User: A phenylalanine on a loop of the minor capsid protein from Heyndrickxia sits among several side chains of a designed nanobody. How is that interface arranged?

Target: MMPHTVQLQSYSGSSRYGESYADPVTITHVRVVPKSQLKTQLTFGFNAETIDFASMLFIDVSTSKQITDGAEQDLKIVPKEKDKVIFKGKEYVIQSADELLAGDKVHHYECGLNGV

Starting nanobody: QVQLQESGGGLVQAGGSLRLSCAASGTVFYISVMGWYRQAPGKERELVAGITNRGTTNYADSVKSRFTISRDNAKNTVYLQMNSLKPEDTAVYYCAASEFLRGDPDYWGQGTQVTVSS

Reply: That residue is target Phe44, counting sequentially along each chain rather than by an antibody scheme. All structures and binding outcomes here are computed, not measured. Binder Val33, Tyr37, Leu47, Ala96 and Pro105 surround Phe44, while CDR2 lies against target Phe46 on the same loop. CDR1 and CDR3 reach the target's strands, around Phe58 and His107. The starting design is our reference until another outranks it.

User: What happens with binder Ile51 to Leu, Arg54 to Asn and Ala96 to Tyr?

Reply: The design ranks lower. It has no reliable pose, so only the old contacts offer clues. In CDR2, Arg54 forms salt bridges with target Asp98 and Glu110, which neutral Asn cannot replace, while Ile51 only grazes target Phe46. Tyr96 in CDR3 might crowd target Phe44, but the effects cannot be separated.

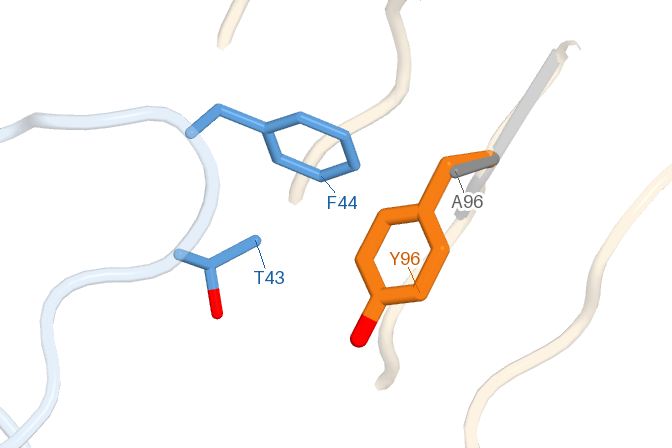
Ala96 to Tyr, overlaid on the reference pose near target Thr43 and Phe44, with the old side chain gray, the new one orange and target residues blue. These views use one predicted model apiece and draw its polar contacts as dashes; the description keeps to bonds found in a majority of the models.

User: And Tyr30 to Val, in CDR1?

Reply: Predicted affinity is lower. Tyr30 lies against target Phe58, His107 and His108 and hydrogen-bonds to Asp60. The variant cannot be placed with confidence, but in this arrangement Val is probably too short for those contacts, and it has no hydroxyl.

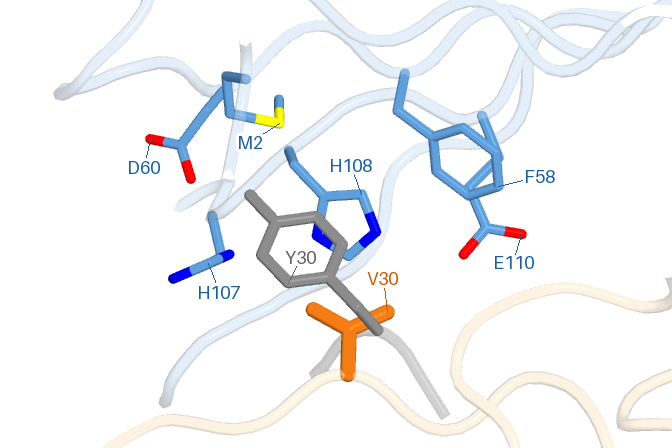
Tyr30 to Val, overlaid on the reference pose near target Phe58, Asp60, His107 and His108.

User: What about its neighbour, Phe29 to Gly?

Reply: This ranks lower than the reference. The ring rests on target Ala102 and His107. Gly removes that surface and may loosen CDR1, though there is no dependable pose to confirm it.

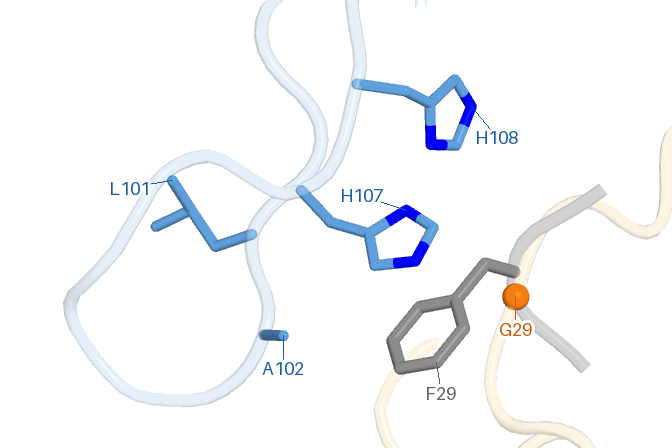
Phe29 to Gly, overlaid on the reference pose near target Ala102 and His107.

User: How do Gly50 to Val, Thr52 to Ile and Asp104 to Lys fare?

Reply: Predicted affinity is about the same. In CDR2, Val50 reaches target Thr43, and Ile52 meets target Thr50 instead of Phe46. Lys104 in CDR3 finds no lasting partner. Binder Asn53 gains a hydrogen bond to target Glu110, but binder Val33 and Tyr37 leave target Phe44. Gains and losses may cancel, and the swaps are not kept.

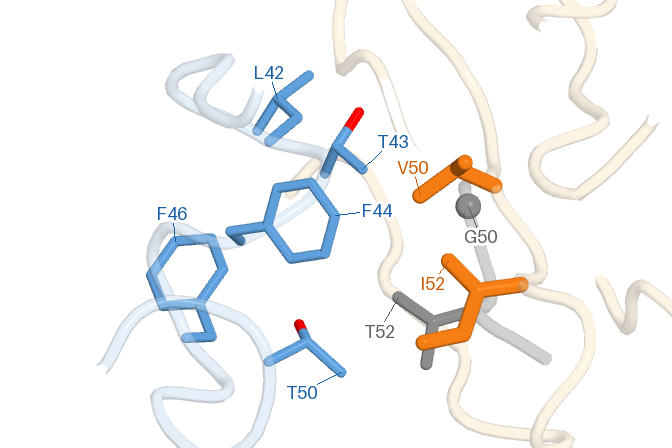
Gly50 to Val and Thr52 to Ile, with target Thr43, Phe44, Phe46 and Thr50.

User: What does Gly35 to Arg do?

Reply: The ranking hardly changes. This CDR1 position goes from brushing target Phe44 to brushing Leu42. The pose shifts, taking binder Tyr37 off target Phe44, and binder Thr52 and Thr56 off target Phe46. The contacts do not explain why this costs so little.

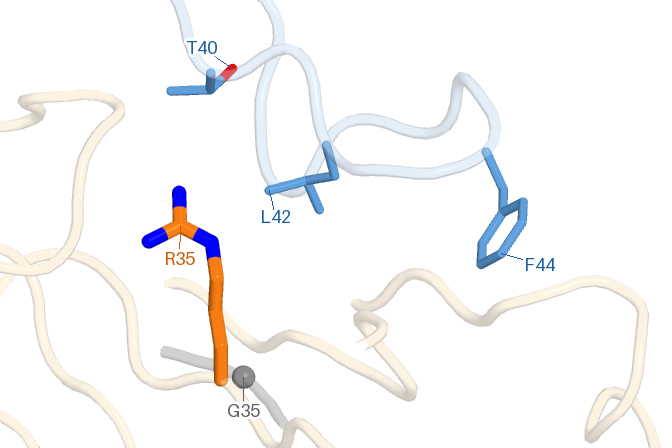
Gly35 to Arg, with target Thr40, Leu42 and Phe44.

User: And Ala96 to Gly?

Reply: It ranks about level with the reference. Without the methyl group, the contact with target Phe44 becomes marginal, which suggests that this methyl contributes little.

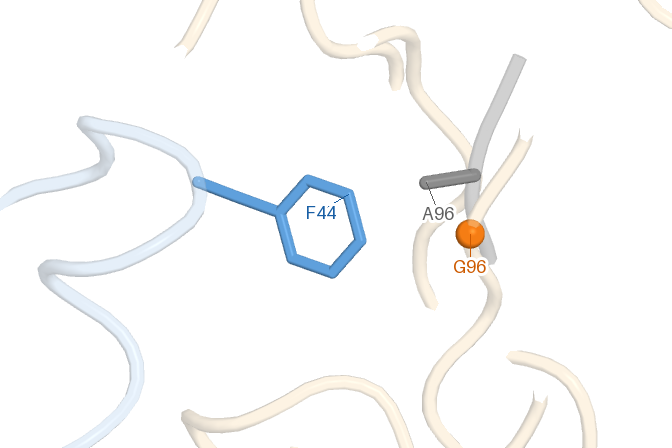
Ala96 to Gly, beside target Phe44.

User: In CDR3, what about Arg102 to Trp, Gly103 to Leu and Asp104 to Gly?

Reply: Predicted affinity is lower, so the starting design remains the reference. Arg102 sits near the like charge of target Arg31, the Gly103 backbone hydrogen-bonds to target Thr43, and Asp104 only skims that threonine. No trustworthy pose emerges. Bulky Trp and Leu may distort the loop enough to outweigh any relief from charge repulsion.

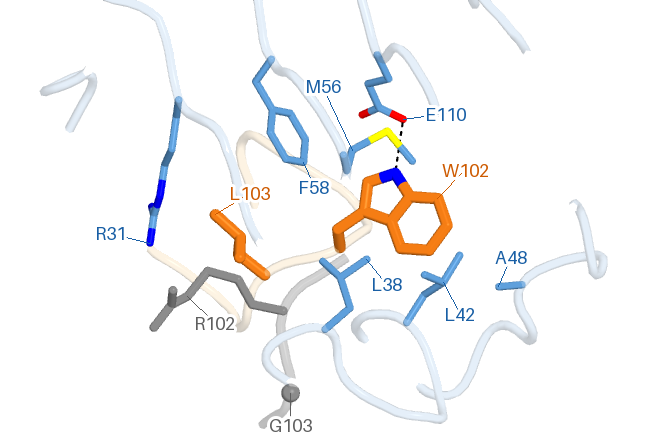
Arg102 to Trp and Gly103 to Leu, with target Arg31, Leu42, Met56 and Phe58.

User: What about Val28 to Ile, Thr56 to Tyr and Arg102 to Phe?

Reply: This design ranks far higher and becomes the reference. Ile28 in CDR1 reaches target Ala102, where Val has no steady contact. Tyr56 in CDR2 exchanges target Phe46 for Ile51, Asp52 and Phe53. Phe102 nestles against target Met2, Arg31 and Phe58, plausibly turning repulsion into favorable packing.

The pose also shifts. Binder Ser32 now contacts target Leu100 and Glu110, while binder Tyr30 gives up target Phe58 and Asp60 and hydrogen-bonds to His107. No single swap can take the credit.

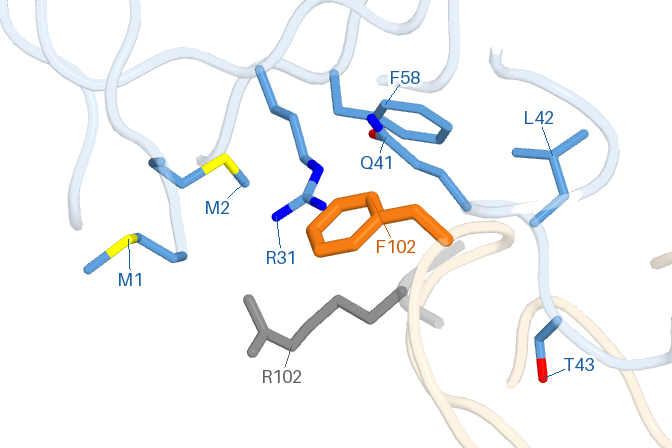
Arg102 to Phe, with the old binder overlaid on the new pose near target Met2, Arg31 and Phe58.

User: From there, how do Ile28 to Glu, Ser32 to Glu and Leu101 to Asp do?

Reply: Predicted affinity is much lower, and the pose is uncertain. In the reference, binder Leu101 sits among target Leu42, Phe46, Met56 and Phe58, a hydrophobic setting ill suited to Asp. Ser32 hydrogen-bonds to target Glu110, which Glu could repel, and Glu28 puts charge at the nonpolar contact with target Ala102. Any of these could contribute.

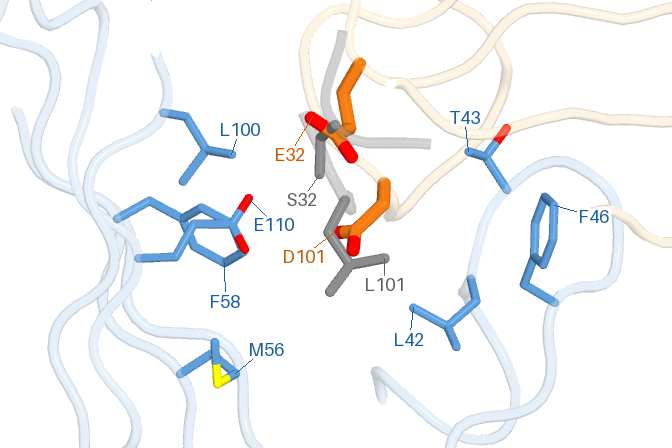
Leu101 to Asp and Ser32 to Glu, with target Leu42, Phe46, Met56, Phe58 and Glu110.

User: And Tyr30 to Phe, Phe100 to Gly and Phe102 to Trp?

Reply: Together they rank far lower, with no reliable placement. Phe30 keeps the ring that meets target His107 and His108 but drops its hydroxyl. Gly100 removes a ring lying against target Met2, His107 and His108, and Trp102 may be too large for the space by target Arg31 and Phe58. Their individual costs are unknown.

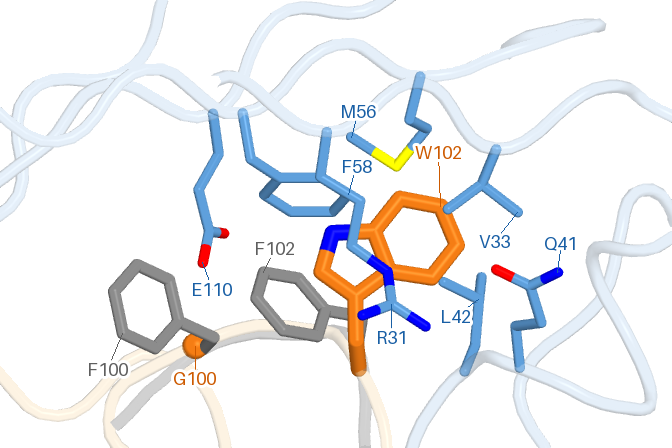
Phe102 to Trp and Phe100 to Gly, overlaid on the reference pose near target Arg31, Met56 and Phe58.

User: What does Ser98 to Arg do alone?

Reply: It leaves predicted affinity far lower. This small CDR3 residue fits against target Thr43 and hydrogen-bonds to it. Arg probably cannot fit the same space, although its position is unresolved.

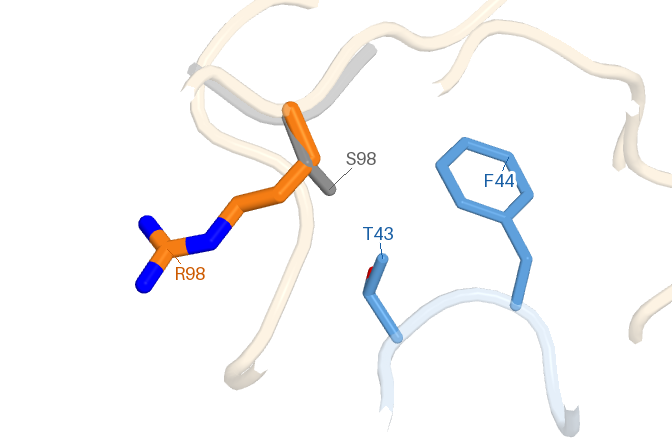
Ser98 to Arg, with target Thr43 and Phe44.

User: And Pro105 to Leu?

Reply: The design ranks much lower and lacks a convincing pose. Pro105 lies against target Phe44. Since Leu is also hydrophobic, proline's compact shape or its restraint on the CDR3 backbone may be what matters.

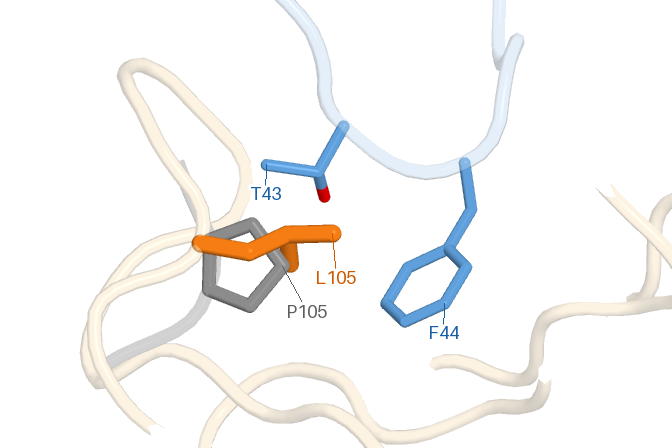
Pro105 to Leu, with target Thr43 and Phe44.

User: How about Ser98 to Ala?

Reply: Predicted affinity is lower. Ala loses the hydrogen bond to target Thr43 and makes only glancing contact there. Binder Val33 also loses its packing with that threonine, and binder Gly103 a backbone bond to it. The serine hydroxyl therefore seems to organize neighbouring contacts, which small size alone does not achieve.

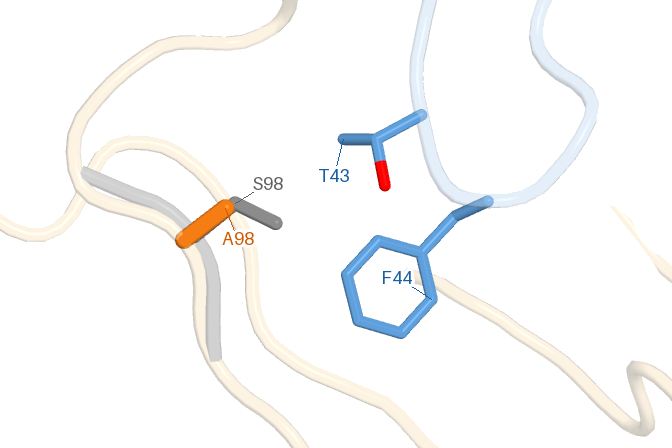
Ser98 to Ala, with target Thr43 and Phe44.

User: What happens with Arg54 to Ala?

Reply: It ranks higher and is carried forward as the reference. Ala54 still touches target Asp98 but gives up the salt bridge. Binder Asn53 now hydrogen-bonds to that aspartate and to the backbone of target Glu99, while binder Phe100 slips off target His107. Removing the long side chain may let CDR2 settle closer. The earlier Asn54 design also shortens it, but with other swaps and from a different pose.

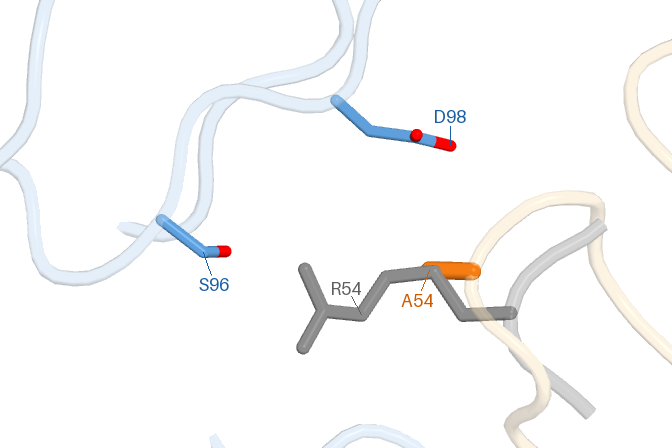
Arg54 to Ala, with target Ser96 and Asp98.

User: How do Phe100 to Val, Phe102 to Val and Pro105 to Val compare?

Reply: That design ranks far lower, and its pose cannot be trusted. In the reference, binder Phe100 covers target Met2 and His108, binder Phe102 meets target Met2, Arg31 and Phe58, and binder Pro105 rests on target Phe44. Val keeps all three positions hydrophobic, but probably lacks the reach of the aromatic rings and the backbone restraint of proline. Which loss matters most is unclear.

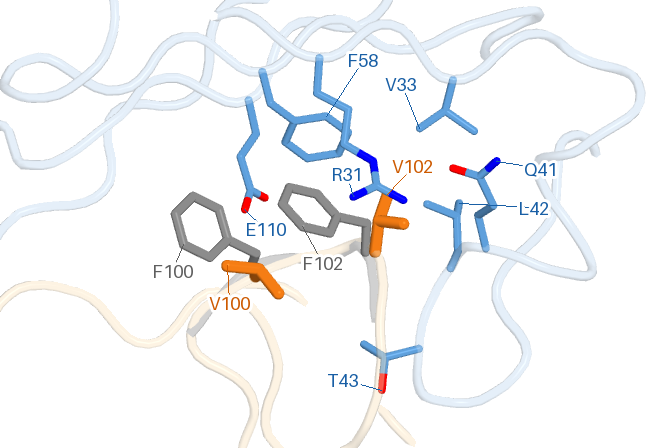
Phe102 to Val and Phe100 to Val, overlaid on the reference pose near target Arg31, Val33, Leu42 and Phe58.

User: What about Tyr56 to Gly, Ser98 to Leu and Gly103 to Glu?

Reply: Predicted affinity is far lower, with no dependable pose. Gly56 removes the ring covering target Ile51, Asp52 and Phe53, and Leu98 has no hydroxyl for target Thr43. Glu103 may disturb a backbone that bonds to target Gln41 and Thr43. The other swaps at binder position 98 make Leu a suspect, but do not clear its companions.

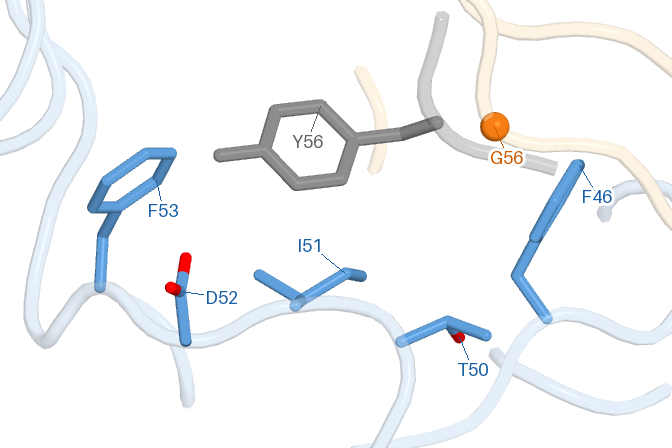
Tyr56 to Gly, with target Phe46, Thr50, Ile51, Asp52 and Phe53.

User: And Tyr30 to Val on the current reference?

Reply: Predicted affinity is higher, making this design the reference. Tyr30 hydrogen-bonds to target His107 and leans on it and His108, whereas Val30 tucks against target Leu100, Leu101 and His107. Binder Phe100 regains target His107, though binder Asn53 loses its bond to the backbone of target Glu99.

The same swap ranks lower in the starting design, where Tyr30 also reaches target Phe58 and Asp60. With those contacts gone after the pose shift, the ring probably has less to offer, and a compact hydrophobic side chain may suit the nearby leucines better.

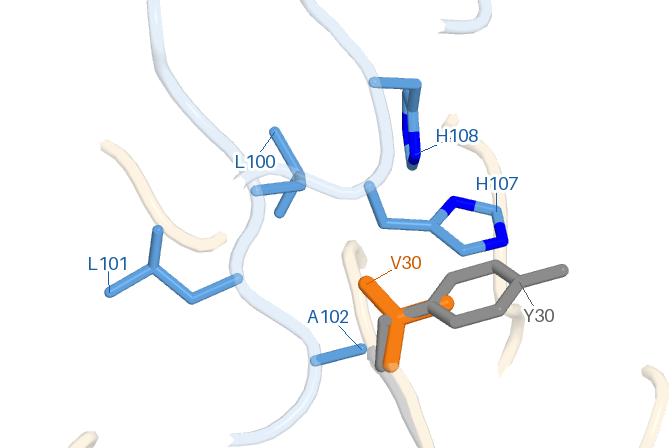
Tyr30 to Val, with target Leu100, Leu101, Ala102, His107 and His108.

User: Which design ranks highest overall?

Reply: This last one, which ranks far higher than the start and has a confidently predicted interface. It carries Val28 to Ile, Tyr30 to Val, Arg54 to Ala, Thr56 to Tyr and Arg102 to Phe.

Final nanobody: QVQLQESGGGLVQAGGSLRLSCAASGTIFVISVMGWYRQAPGKERELVAGITNAGYTNYADSVKSRFTISRDNAKNTVYLQMNSLKPEDTAVYYCAASEFLFGDPDYWGQGTQVTVSS

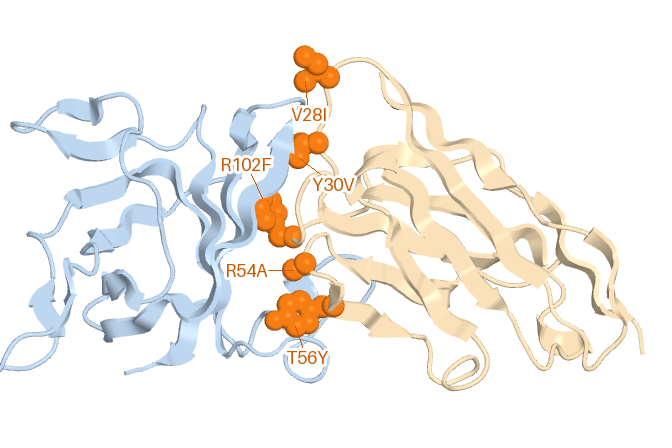
The whole final complex, with the target pale blue, the binder pale orange and the side chains that differ from the start as orange spheres.

User: So what does this target want from a binder?

Reply: The predictions favor a close fit around target Thr43 and Phe44. Binder Val33, Tyr37, Leu47 and Pro105 enclose the ring, while the binder's Ser98 hydroxyl and Gly103 backbone hold the threonine. They also favor a hydrophobic CDR3, with Leu101 among target Leu42, Phe46, Met56 and Phe58, and Phe at binder positions 100 and 102 beside target Met2.

Around that core, the preferred pose has aliphatic side chains at binder positions 28 and 30, Tyr at 56 and a small residue at 54, with neutral binder Ser32 and Asn53 bonding to target Glu110 and Asp98.

The predictions argue most directly against replacing binder Ser98 or Pro105. Combined swaps also caution against acidic residues at binder positions 28, 32 and 101, shrinking the CDR3 rings, Trp at 102 and a large side chain at 103. These preferences can depend on the pose, so a swap that ranks lower in one arrangement may deserve another look after it shifts.